# Antibody substitutions against immunity protein 22

The target was immunity protein 22 of a polymorphic toxin system from Bacillales, possibly a single domain of it.

Target sequence: MAIYYFLFEAIPHEDNPERKEYSGAFVNCWVNSSDVNFALKSATSYVNDQGWEIIDVDEQNIVNRERYEEDDELEESLDCFDQAVNLGISAIFYTWPYDD

The binder was an antibody Fv, numbered here sequentially along each chain.

Starting design: VH: QVQLQQSDAELVKPGASVKISCKASGYDFTIFSMHWVKQKPEQGLEWIGYISFSFGEAKYNEKFKGKATLTADKSSSTAYMQLNSLTSEDSAVYFCKMGYLSYWGQGTTLTVSS VL: DIVMTQSQKFMSTSLGNRVSVTCKASQNVDDFLAWFQQKPGQSPKTLIYSATIRNSGVPDRFTGSGSGTDFTLTINNVQSEDLAEYFCQQFNDSTRTFGGGTKLEIK

Predicted structure:
């Protein structure tokens, strides 16, 4: 078992209410899995269930807790890492508005 | 608007090194990665790797390990690719690419000639 | 690495025709596939992402289809500005790979 980290680029589904304000998001996703393919499928399903369509897999790595422990700017990411260890999956969405 | 501005074309001799820059502007997208792609004339595209602004860590296509070194300066929103021990096989156009809606830099032409 | 194969390197057609550019992945990439257009002397532009979704500003005569290992970019009512090279790219992981490209010529 390992913690897989994915950074996705995503757009809101047509029926997602957030499409009124946001044109896209980067989604940080941590998945506890024995296999990268299962991890990616789990992460993809999780993001799709939130009403977002993945259009790019920007980063993919196996990560450990030490990567997050020495940087106060990574406190939220560390919490999500620990949540994935305990509950199987976690994510952080960074959304942005439409260009004018 | 997001724009990726690459440094100017380079003409260099075999054995030298070169450092190509890619500056992002528009929004502050330094929370994600900058990818680099090589395109040789009349040939396909090859993915070189990425540099994560968030973690300061690079991931490389195995083919380019030792050839390319990817770095970033988060404060200036600028990514760099250094190519070492240049040969004629390194002559190509090199693109940076930022993942949001697939923004591409304009390309930097590298010519390695004796 | 996931090998992306575009079996036709060159295609030639006439204005108004329909053409199909194919792309085959060496293993399942689900719908994590993009299509790019590159006109001579220009950077690539994204036409289609997630196999079927048109990028903003892309005419509806461009259509992506397929999933898994077999993908098609279809151009209906070909216009003169469609003179370009077209390639697929998989992004099922961060180790992206590109097809070899298909050059479209217009008679």
């Amino acid at each position: 078992m390992a913690i897989y980290y994915f950074l996705f680029e995503a757009i809101p589904h047509e029926d997602n209410p957030e499409r009124k304000e946001y044109s896209g998001a980067f989604v940080n996703c941590w998945v506890n899995s024995s296999d990268v393919n299962f991890a990616l499928k789990s992460a993809t399903s999780y993001v799709n269930d939130q009403g977002w369509e993945i259009i790019d897999v920007d980063e993919q790595n196996i990560v450990n807790r030490e990567r997050y422990e020495e940087d106060d700017e990574l406190e939220e990411s560390l919490d999500c890492f620990d949540q994935a260890v305990n509950l199987g999956i976690s994510a952080i969405f960074y959304t942005w508005p439409y260009d004018d | 608007q997001v724009q990726l501005q690459q440094s100017d074309a380079e003409l260099v001799k075999p054995g030298a090194s070169v450092k190509i820059s890619c500056k992002a502007s528009g929004y502050d997208f330094t929370i994600f990665s900058m990818h680099w792609v090589k395109q040789k004339p009349e040939q396909g595209l090859e993915w070189i790797g990425y540099i994560s602004f968030s973690f300061g860590e690079a991931k490389y296509n195995e083919k380019f390990k030792g050839k390319a070194t990817l770095t970033a300066d988060k404060s200036s929103s600028t990514a760099y690719m250094q190519l070492n021990s240049l040969t004629s096989e390194d002559s190509a156009v090199y693109f940076c690419k930022m993942g949001y809606l697939s923004y591409w830099g304009q390309g930097t032409t590298l010519t390695v000639s004796s | 690495d996931i090998v992306m194969t575009q079996s036709q390197k060159f295609m030639s057609t006439s204005l108004g025709n329909r053409v199909s550019v194919t792309c085959k992945a060496s293993q399942n990439v689900d719908d994590f596939l993009a299509w790019f257009q590159q006109k001579p002397g220009q950077s690539p532009k994204t036409l289609i992402y997630s196999a079927t979704i048109r990028n903003s500003g892309v005419p509806d005569r461009f259509t992506g289809s397929g999933s898994g290992t077999d993908f098609t970019l279809t151009i209906n009512n070909v216009q003169s500005e469609d003179l370009a090279e077209y390639f697929c790219q998989q992004f099922n992981d961060s180790t992206r790979t590109f097809g070899g490209g298909t050059k479209l010529e217009i008679k």

The site centred on the target's strand from Glu53 to Asn61, rich in acidic side chains. Neighbouring strands contributed Glu9 and the aromatics Tyr5, Phe26, Tyr94 and Trp96, while helical Arg67 and Tyr68 lay at one edge. All structures and binding outcomes came from computed predictions, not measurements. Each candidate was built on and compared with the working design, the best up to that point.

## Heavy-chain Phe32Gly

Phe32, in CDR-H1, rested against the target's Phe26. Replacing it with glycine yielded a binder predicted to grip more firmly, and this became the working design.

Gly32 only grazed the target. Heavy-chain Tyr27 now met Phe26, while heavy-chain Tyr100 lost that contact. Removing the ring may have let the loop settle differently.

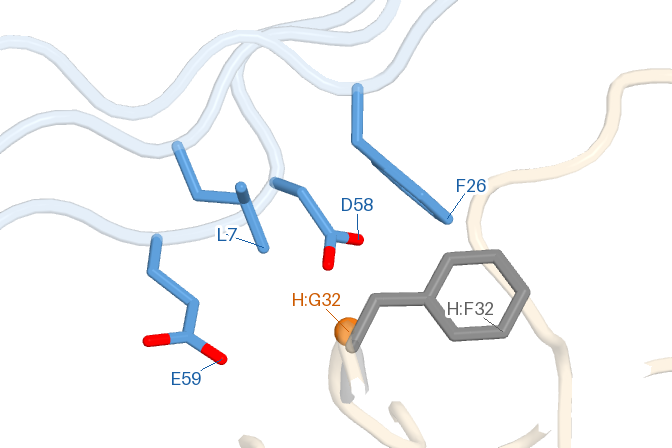
Heavy-chain Phe32Gly, old side chain in gray and new residue in orange, with target Leu7, Phe26, Asp58 and Glu59 in blue. Throughout, dashed lines are the polar contacts of just the one model drawn; the text goes by what most predictions agree on, which may be fewer bonds.

## Heavy-chain Ser54Gln/Tyr100Leu/Leu101Arg

Ser54, in CDR-H2, brushed the target's Leu74. In CDR-H3, Tyr100 hydrogen-bonded through its backbone to Glu9, and Leu101 lay against Ile55. Together the substitutions strengthened predicted binding and were kept.

Gln54 hydrogen-bonded to the target's Asn28, Leu100 contacted Asp56 and formed a backbone hydrogen bond to it, and Arg101 lay along Ile11 and Ile55. Heavy-chain Tyr27 left Phe26. Longer reach and added positive charge plausibly suited this acidic surface, though this candidate could not separate the contributions.

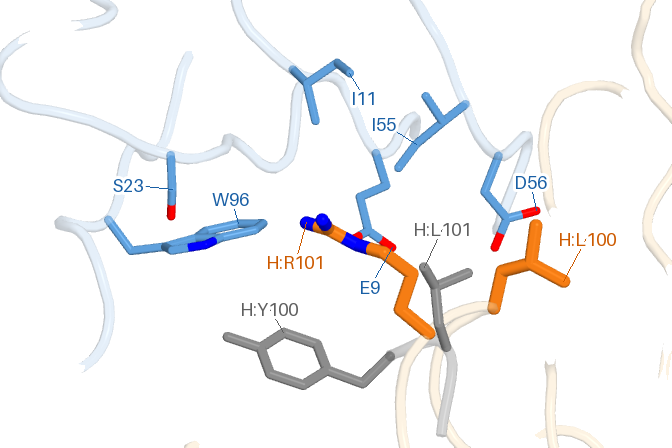
Heavy-chain Tyr100Leu/Leu101Arg, the old binder overlaid on the new pose, near target Glu9, Ile11, Ile55 and Asp56.

## Heavy-chain Asp28Pro and light-chain Phe91Leu

Asp28, in CDR-H1, had no consistent target contact, while Phe91, in CDR-L3, covered the target's Ile55 and Asp56. The variant's predicted affinity came out ahead, and both substitutions were carried forward.

Pro28 nestled against the target's Phe26 and Trp96. Leu91 retained Asp56, and heavy-chain Leu100 and light-chain Phe32 took over Ile55. Proline's nonpolar ring probably suited the aromatic patch better than a carboxylate, but either substitution could have supplied the gain.

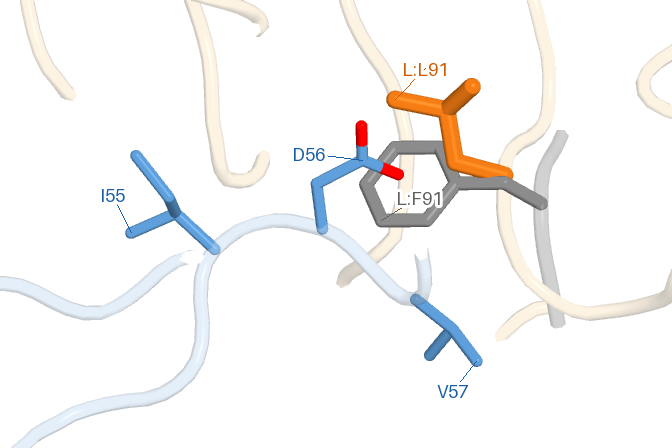
Light-chain Phe91Leu beside target Ile55, Asp56 and Val57.

## Heavy-chain Tyr27Gln/Gly32Glu/Lys59Thr

Tyr27, in CDR-H1, touched the target's Thr95 and Trp96 and hydrogen-bonded to the Thr95 backbone. Gly32 made only glancing contacts, and Lys59, in CDR-H2, bonded to the target's Gln60 backbone. The combination was a predicted loser for binding and was dropped.

Gln27 held no lasting contact, Thr59 merely brushed Asn61, and Glu32 met Phe26 as heavy-chain Pro28 lost it. The missing ring, the shortened side chain or an extra acid near the target's Asp58 could each have contributed.

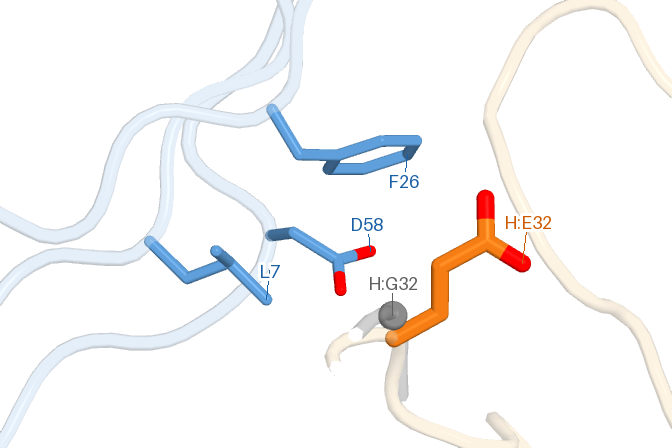
Heavy-chain Gly32Glu beside target Leu7, Phe26 and Asp58.

## Heavy-chain Glu57Lys and light-chain Leu91Ile

Glu57, in CDR-H2, formed a salt bridge with the target's Arg67, and Leu91 sat against Asp56. Versus the working design, the variant was predicted to bind more weakly and was set aside.

Lys57 scarcely reached Arg67. Ile91 kept Asp56, but heavy-chain Leu100 and light-chain Phe32 lost Ile55. Reversing the charge opposite an arginine was a likely cost, although isoleucine's branching may also have disturbed the packing.

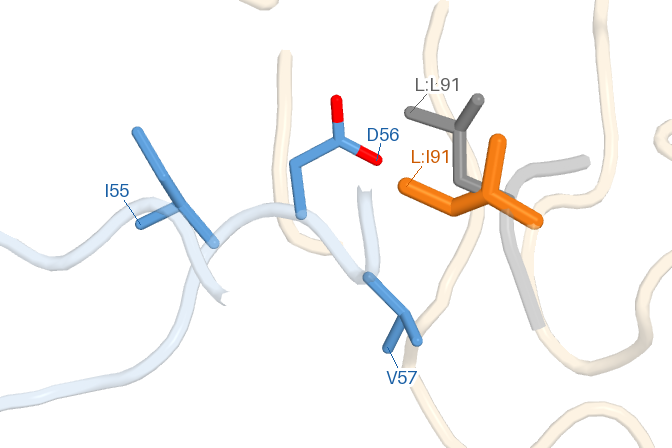
Light-chain Leu91Ile beside target Ile55, Asp56 and Val57.

## Heavy-chain Ser52Arg/Leu100Val

Ser52, in CDR-H2, lightly touched the target's Glu59. Leu100 contacted Ile55 and Asp56, with its backbone now bonded to Glu9. The pair was a predicted setback and was not kept.

Arg52 gained a salt bridge to Glu59 and a hydrogen bond to Tyr5, but approached the like-charged Arg67. Val100 no longer reached Asp56. Heavy-chain Ser33, His35 and Lys59 also lost contacts along the target's Asp58 to Gln60, suggesting that the new bonds came at the expense of the existing fit.

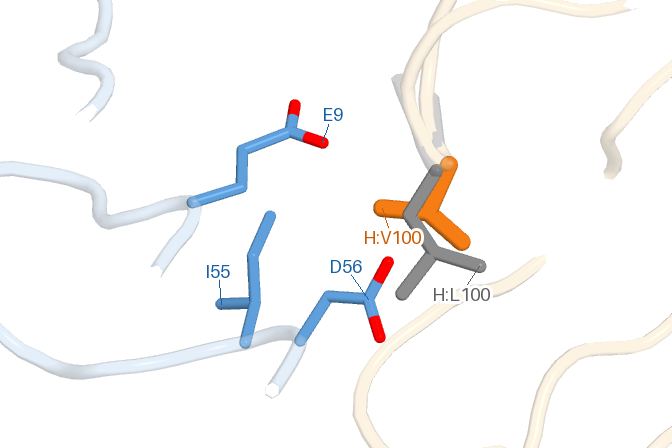
Heavy-chain Leu100Val beside target Glu9, Ile55 and Asp56.

## Heavy-chain Arg101Ile

In the working design, Arg101 formed a salt bridge with the target's Glu9, bonded to the Ser23 backbone and lay against Ile55. Isoleucine yielded a binder predicted to grip less firmly, so arginine stayed.

Ile101 preserved only the Ile55 contact, and heavy-chain Ser33 and His35 lost hydrogen bonds to Asp58. Nonpolar contact apparently could not replace arginine's charged tip.

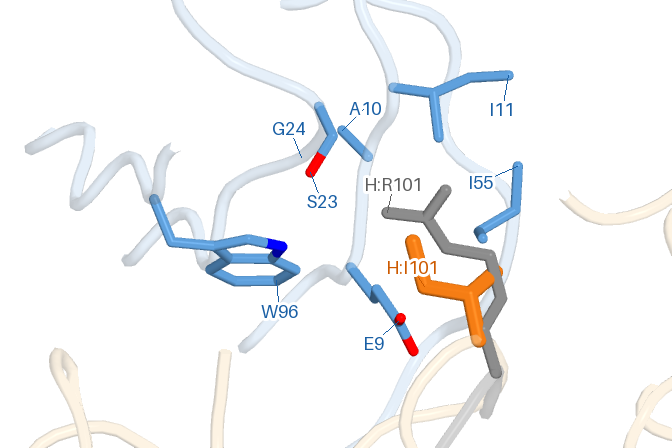
Heavy-chain Arg101Ile near target Glu9, Ile11, Ser23 and Ile55.

## Light-chain Leu91Lys

Leu91 rested on the target's Asp56. Lysine left predicted binding about as it was and was not adopted.

Lys91 made a salt bridge with Asp56, while heavy-chain Tyr27 lost its packing against Thr95 and Trp96. Gains and losses may have cancelled, or the cost of stripping water from the charges may have offset their attraction.

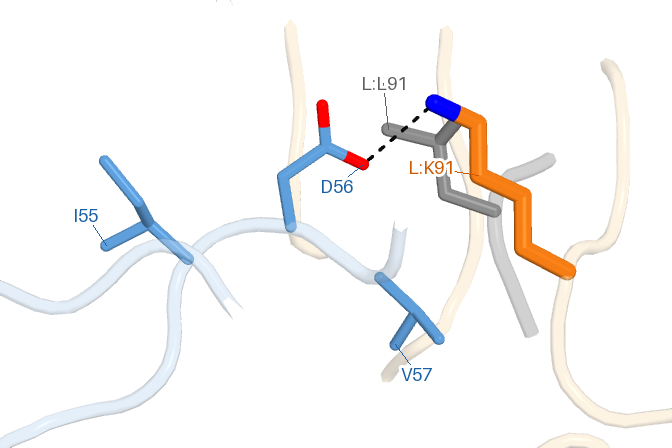
Light-chain Leu91Lys beside target Ile55, Asp56 and Val57.

## Heavy-chain Gln54Ser

Gln54 hydrogen-bonded to the target's Asn28, and this candidate restored the starting serine. Its predicted affinity came out behind, so glutamine was retained.

Ser54 only skimmed Leu74, apparently too short to reach Asn28. This reversion isolated part of the earlier triple substitution and supported a contribution from Gln54 itself.

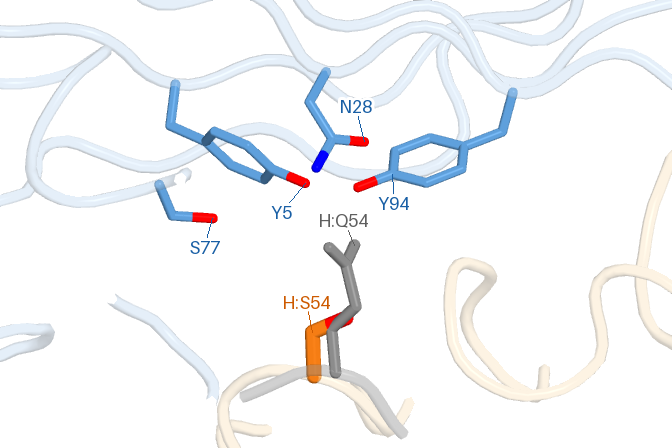
Heavy-chain Gln54Ser near target Tyr5, Asn28, Ser77 and Tyr94.

## Heavy-chain Ser33Lys

Ser33, in CDR-H1, hydrogen-bonded to the target's Asp58 and Glu59, its backbone also engaging Asp58. Lysine was a predicted loser by a large margin and was discarded.

The complex could not be modelled reliably, so no new contacts could be read. Despite its complementary charge, lysine was probably too long for this close-fitting position.

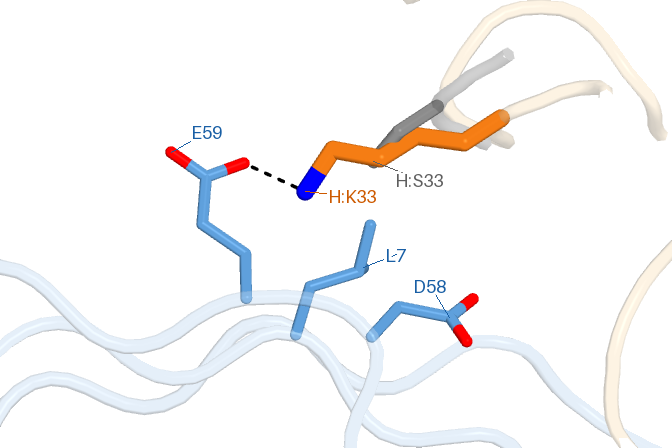
Heavy-chain Ser33Lys with target Leu7, Asp58 and Glu59.

## Heavy-chain Ser33Ala

Alanine removed the hydroxyl with which Ser33 bonded to the target's Asp58 and Glu59. The variant and the working design were predicted to bind about equally, and serine stayed.

Ala33 kept the backbone bond to Asp58 and still fitted against Glu59. Taken with the lysine result, this suggested that small size mattered more than the hydroxyl.

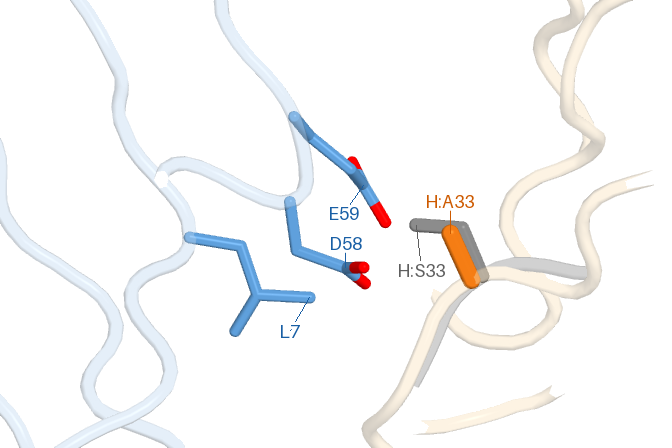
Heavy-chain Ser33Ala with target Leu7, Asp58 and Glu59.

## Heavy-chain Gly99Arg

Gly99, in CDR-H3, sat at the fringe of the target's Glu9 and Phe26. Arginine was a predicted wash and was not carried forward.

Arg99 lay against Phe26 and Trp96, but heavy-chain Pro28 lost Phe26 and Tyr27 lost its packing on Thr95. It seemed to trade contacts with CDR-H1 on the same patch.

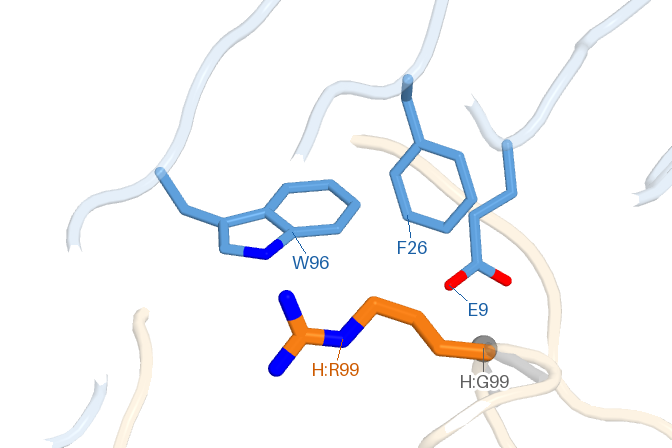
Heavy-chain Gly99Arg near target Glu9, Phe26 and Trp96.

## Heavy-chain Ser52Asn

Ser52 made only light contact with the target's Glu59. Asparagine yielded a binder expected to hold less firmly, and serine remained.

Asn52 hydrogen-bonded to Glu59, yet heavy-chain Ser33 and His35 each lost a bond to Asp58, and Arg101 lost its salt bridge to Glu9. As in the Ser52Arg-containing candidate, a larger side chain here appeared to unsettle the surrounding network.

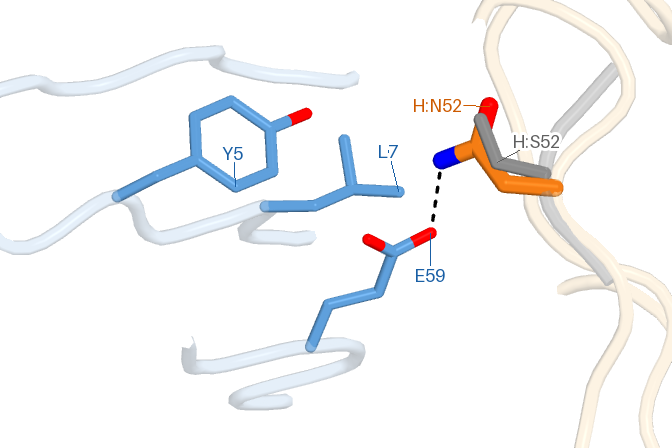
Heavy-chain Ser52Asn near target Tyr5, Leu7 and Glu59.

## Heavy-chain Arg101Asn

Arg101 linked the target's Glu9, Ser23 and Ile55. Asparagine weakened predicted binding and was not kept.

Asn101 just grazed Glu9 and Trp96. With both a nonpolar and a short polar replacement falling behind, the position seemed to favor arginine's combination of length and charge.

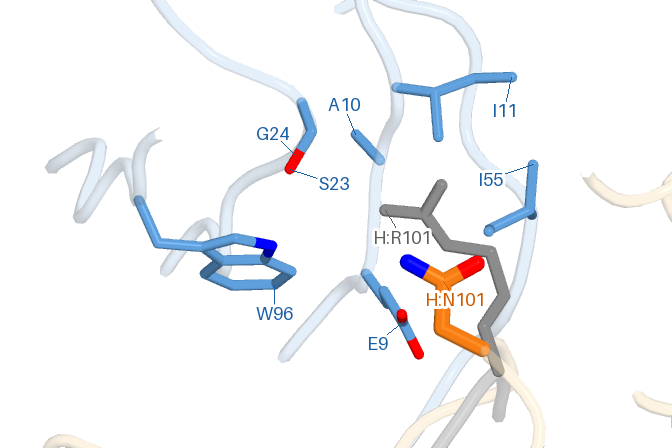
Heavy-chain Arg101Asn near target Glu9, Ser23, Ile55 and Trp96.

## Light-chain Val29Ile

Val29, in CDR-L1, had no persistent contact with the target. With isoleucine, predicted affinity came out ahead, and the variant became the working design.

Ile29 made no such contact either. However, light-chain Leu91 gained a backbone-to-backbone hydrogen bond with Val57, light-chain Ser94 reached Glu59, and heavy-chain Tyr50 bonded to the Gln60 backbone. The extra bulk may have repositioned neighbouring CDR-L3, an indirect effect the contacts could not confirm.

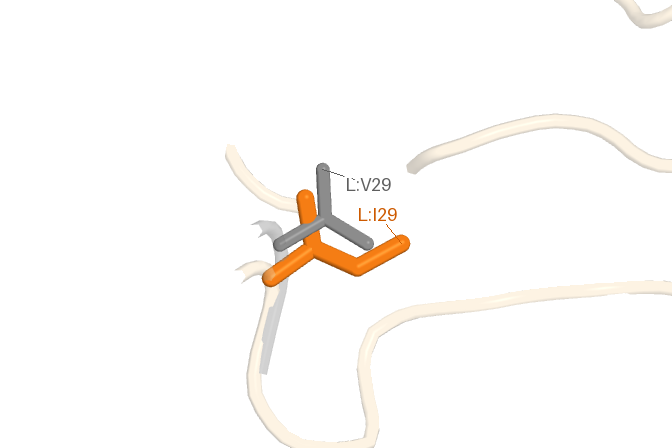
Light-chain Val29Ile, with no target residue close enough to be drawn.

## Heavy-chain Leu100Met and light-chain Ile53Asn/Leu91His

Leu100 contacted the target's Glu9, Ile55 and Asp56. Ile53, in CDR-L2, brushed Ile11 and Glu53, and Leu91 engaged Asp56 and the Val57 backbone. The combination was predicted to be roughly neutral for binding and was not adopted.

Met100 kept Glu9 and Asp56 but lost Ile55, Asn53 stayed peripheral, and His91 bonded to the Ile55 backbone instead of Val57. Heavy-chain Ser33 and His35 lost contacts with Asp58. The contacts did not explain why these losses cost so little.

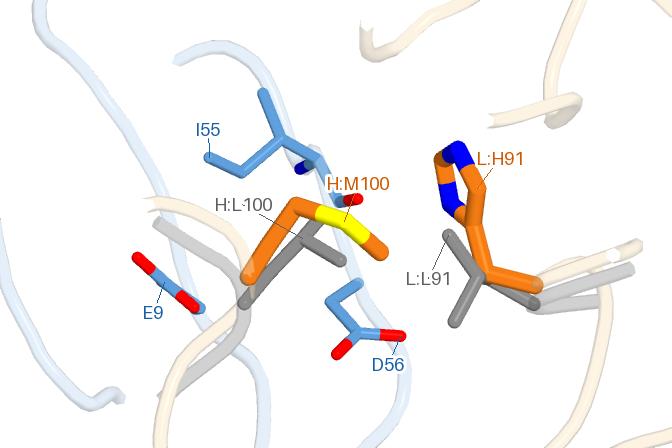
Heavy-chain Leu100Met and light-chain Leu91His near target Glu9, Ile55 and Asp56.

## The final design

The best design overall carried heavy-chain Asp28Pro/Phe32Gly/Ser54Gln/Tyr100Leu/Leu101Arg and light-chain Val29Ile/Phe91Leu. It was predicted to bind far better than the starting design, with a confidently modelled interface.

Final design: VH: QVQLQQSDAELVKPGASVKISCKASGYPFTIGSMHWVKQKPEQGLEWIGYISFQFGEAKYNEKFKGKATLTADKSSSTAYMQLNSLTSEDSAVYFCKMGLRSYWGQGTTLTVSS VL: DIVMTQSQKFMSTSLGNRVSVTCKASQNIDDFLAWFQQKPGQSPKTLIYSATIRNSGVPDRFTGSGSGTDFTLTINNVQSEDLAEYFCQQLNDSTRTFGGGTKLEIK

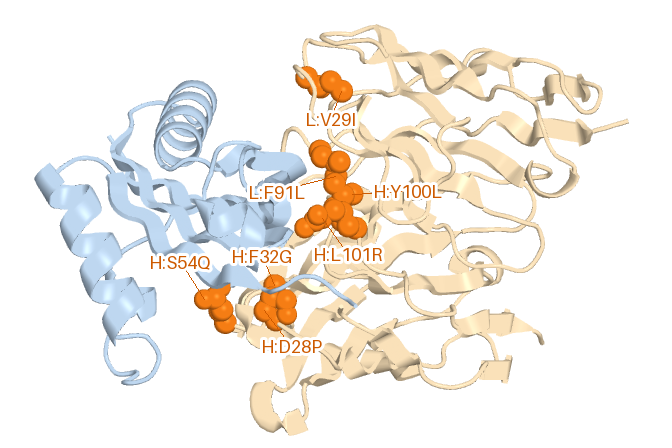
The final complex, target in pale blue and binder in pale orange, with side chains that differ from the start as orange spheres.

## What the predictions favored

The target's Ile55 to Asn61 strand carried the core of the interface. Heavy-chain Ser33, His35 and Tyr50 and light-chain Arg96 supplied polar partners, while leucines at heavy-chain 100 and light-chain 91 fitted against it. The predictions favored small residues at heavy-chain 32, 33 and 52, with serine or alanine serving at 33.

Around that core, they favored long side chains that reached specific partners: heavy-chain Arg101 for the target's Glu9 and Ser23, and heavy-chain Gln54 for Asn28. Light-chain Ile29 appeared to help indirectly. Heavy-chain Tyr27 and Pro28 offered rings to the Phe26 and Trp96 patch, and heavy-chain Glu57 an acid to Arg67, though these were only tested in combinations.

The changes to avoid were enlarging heavy-chain 52, placing lysine at heavy-chain 33, and shortening Gln54 or Arg101. Despite the target's acidity, positive charge alone did not raise predicted affinity: it seemed to pay only where the side chain reached a partner without displacing existing contacts.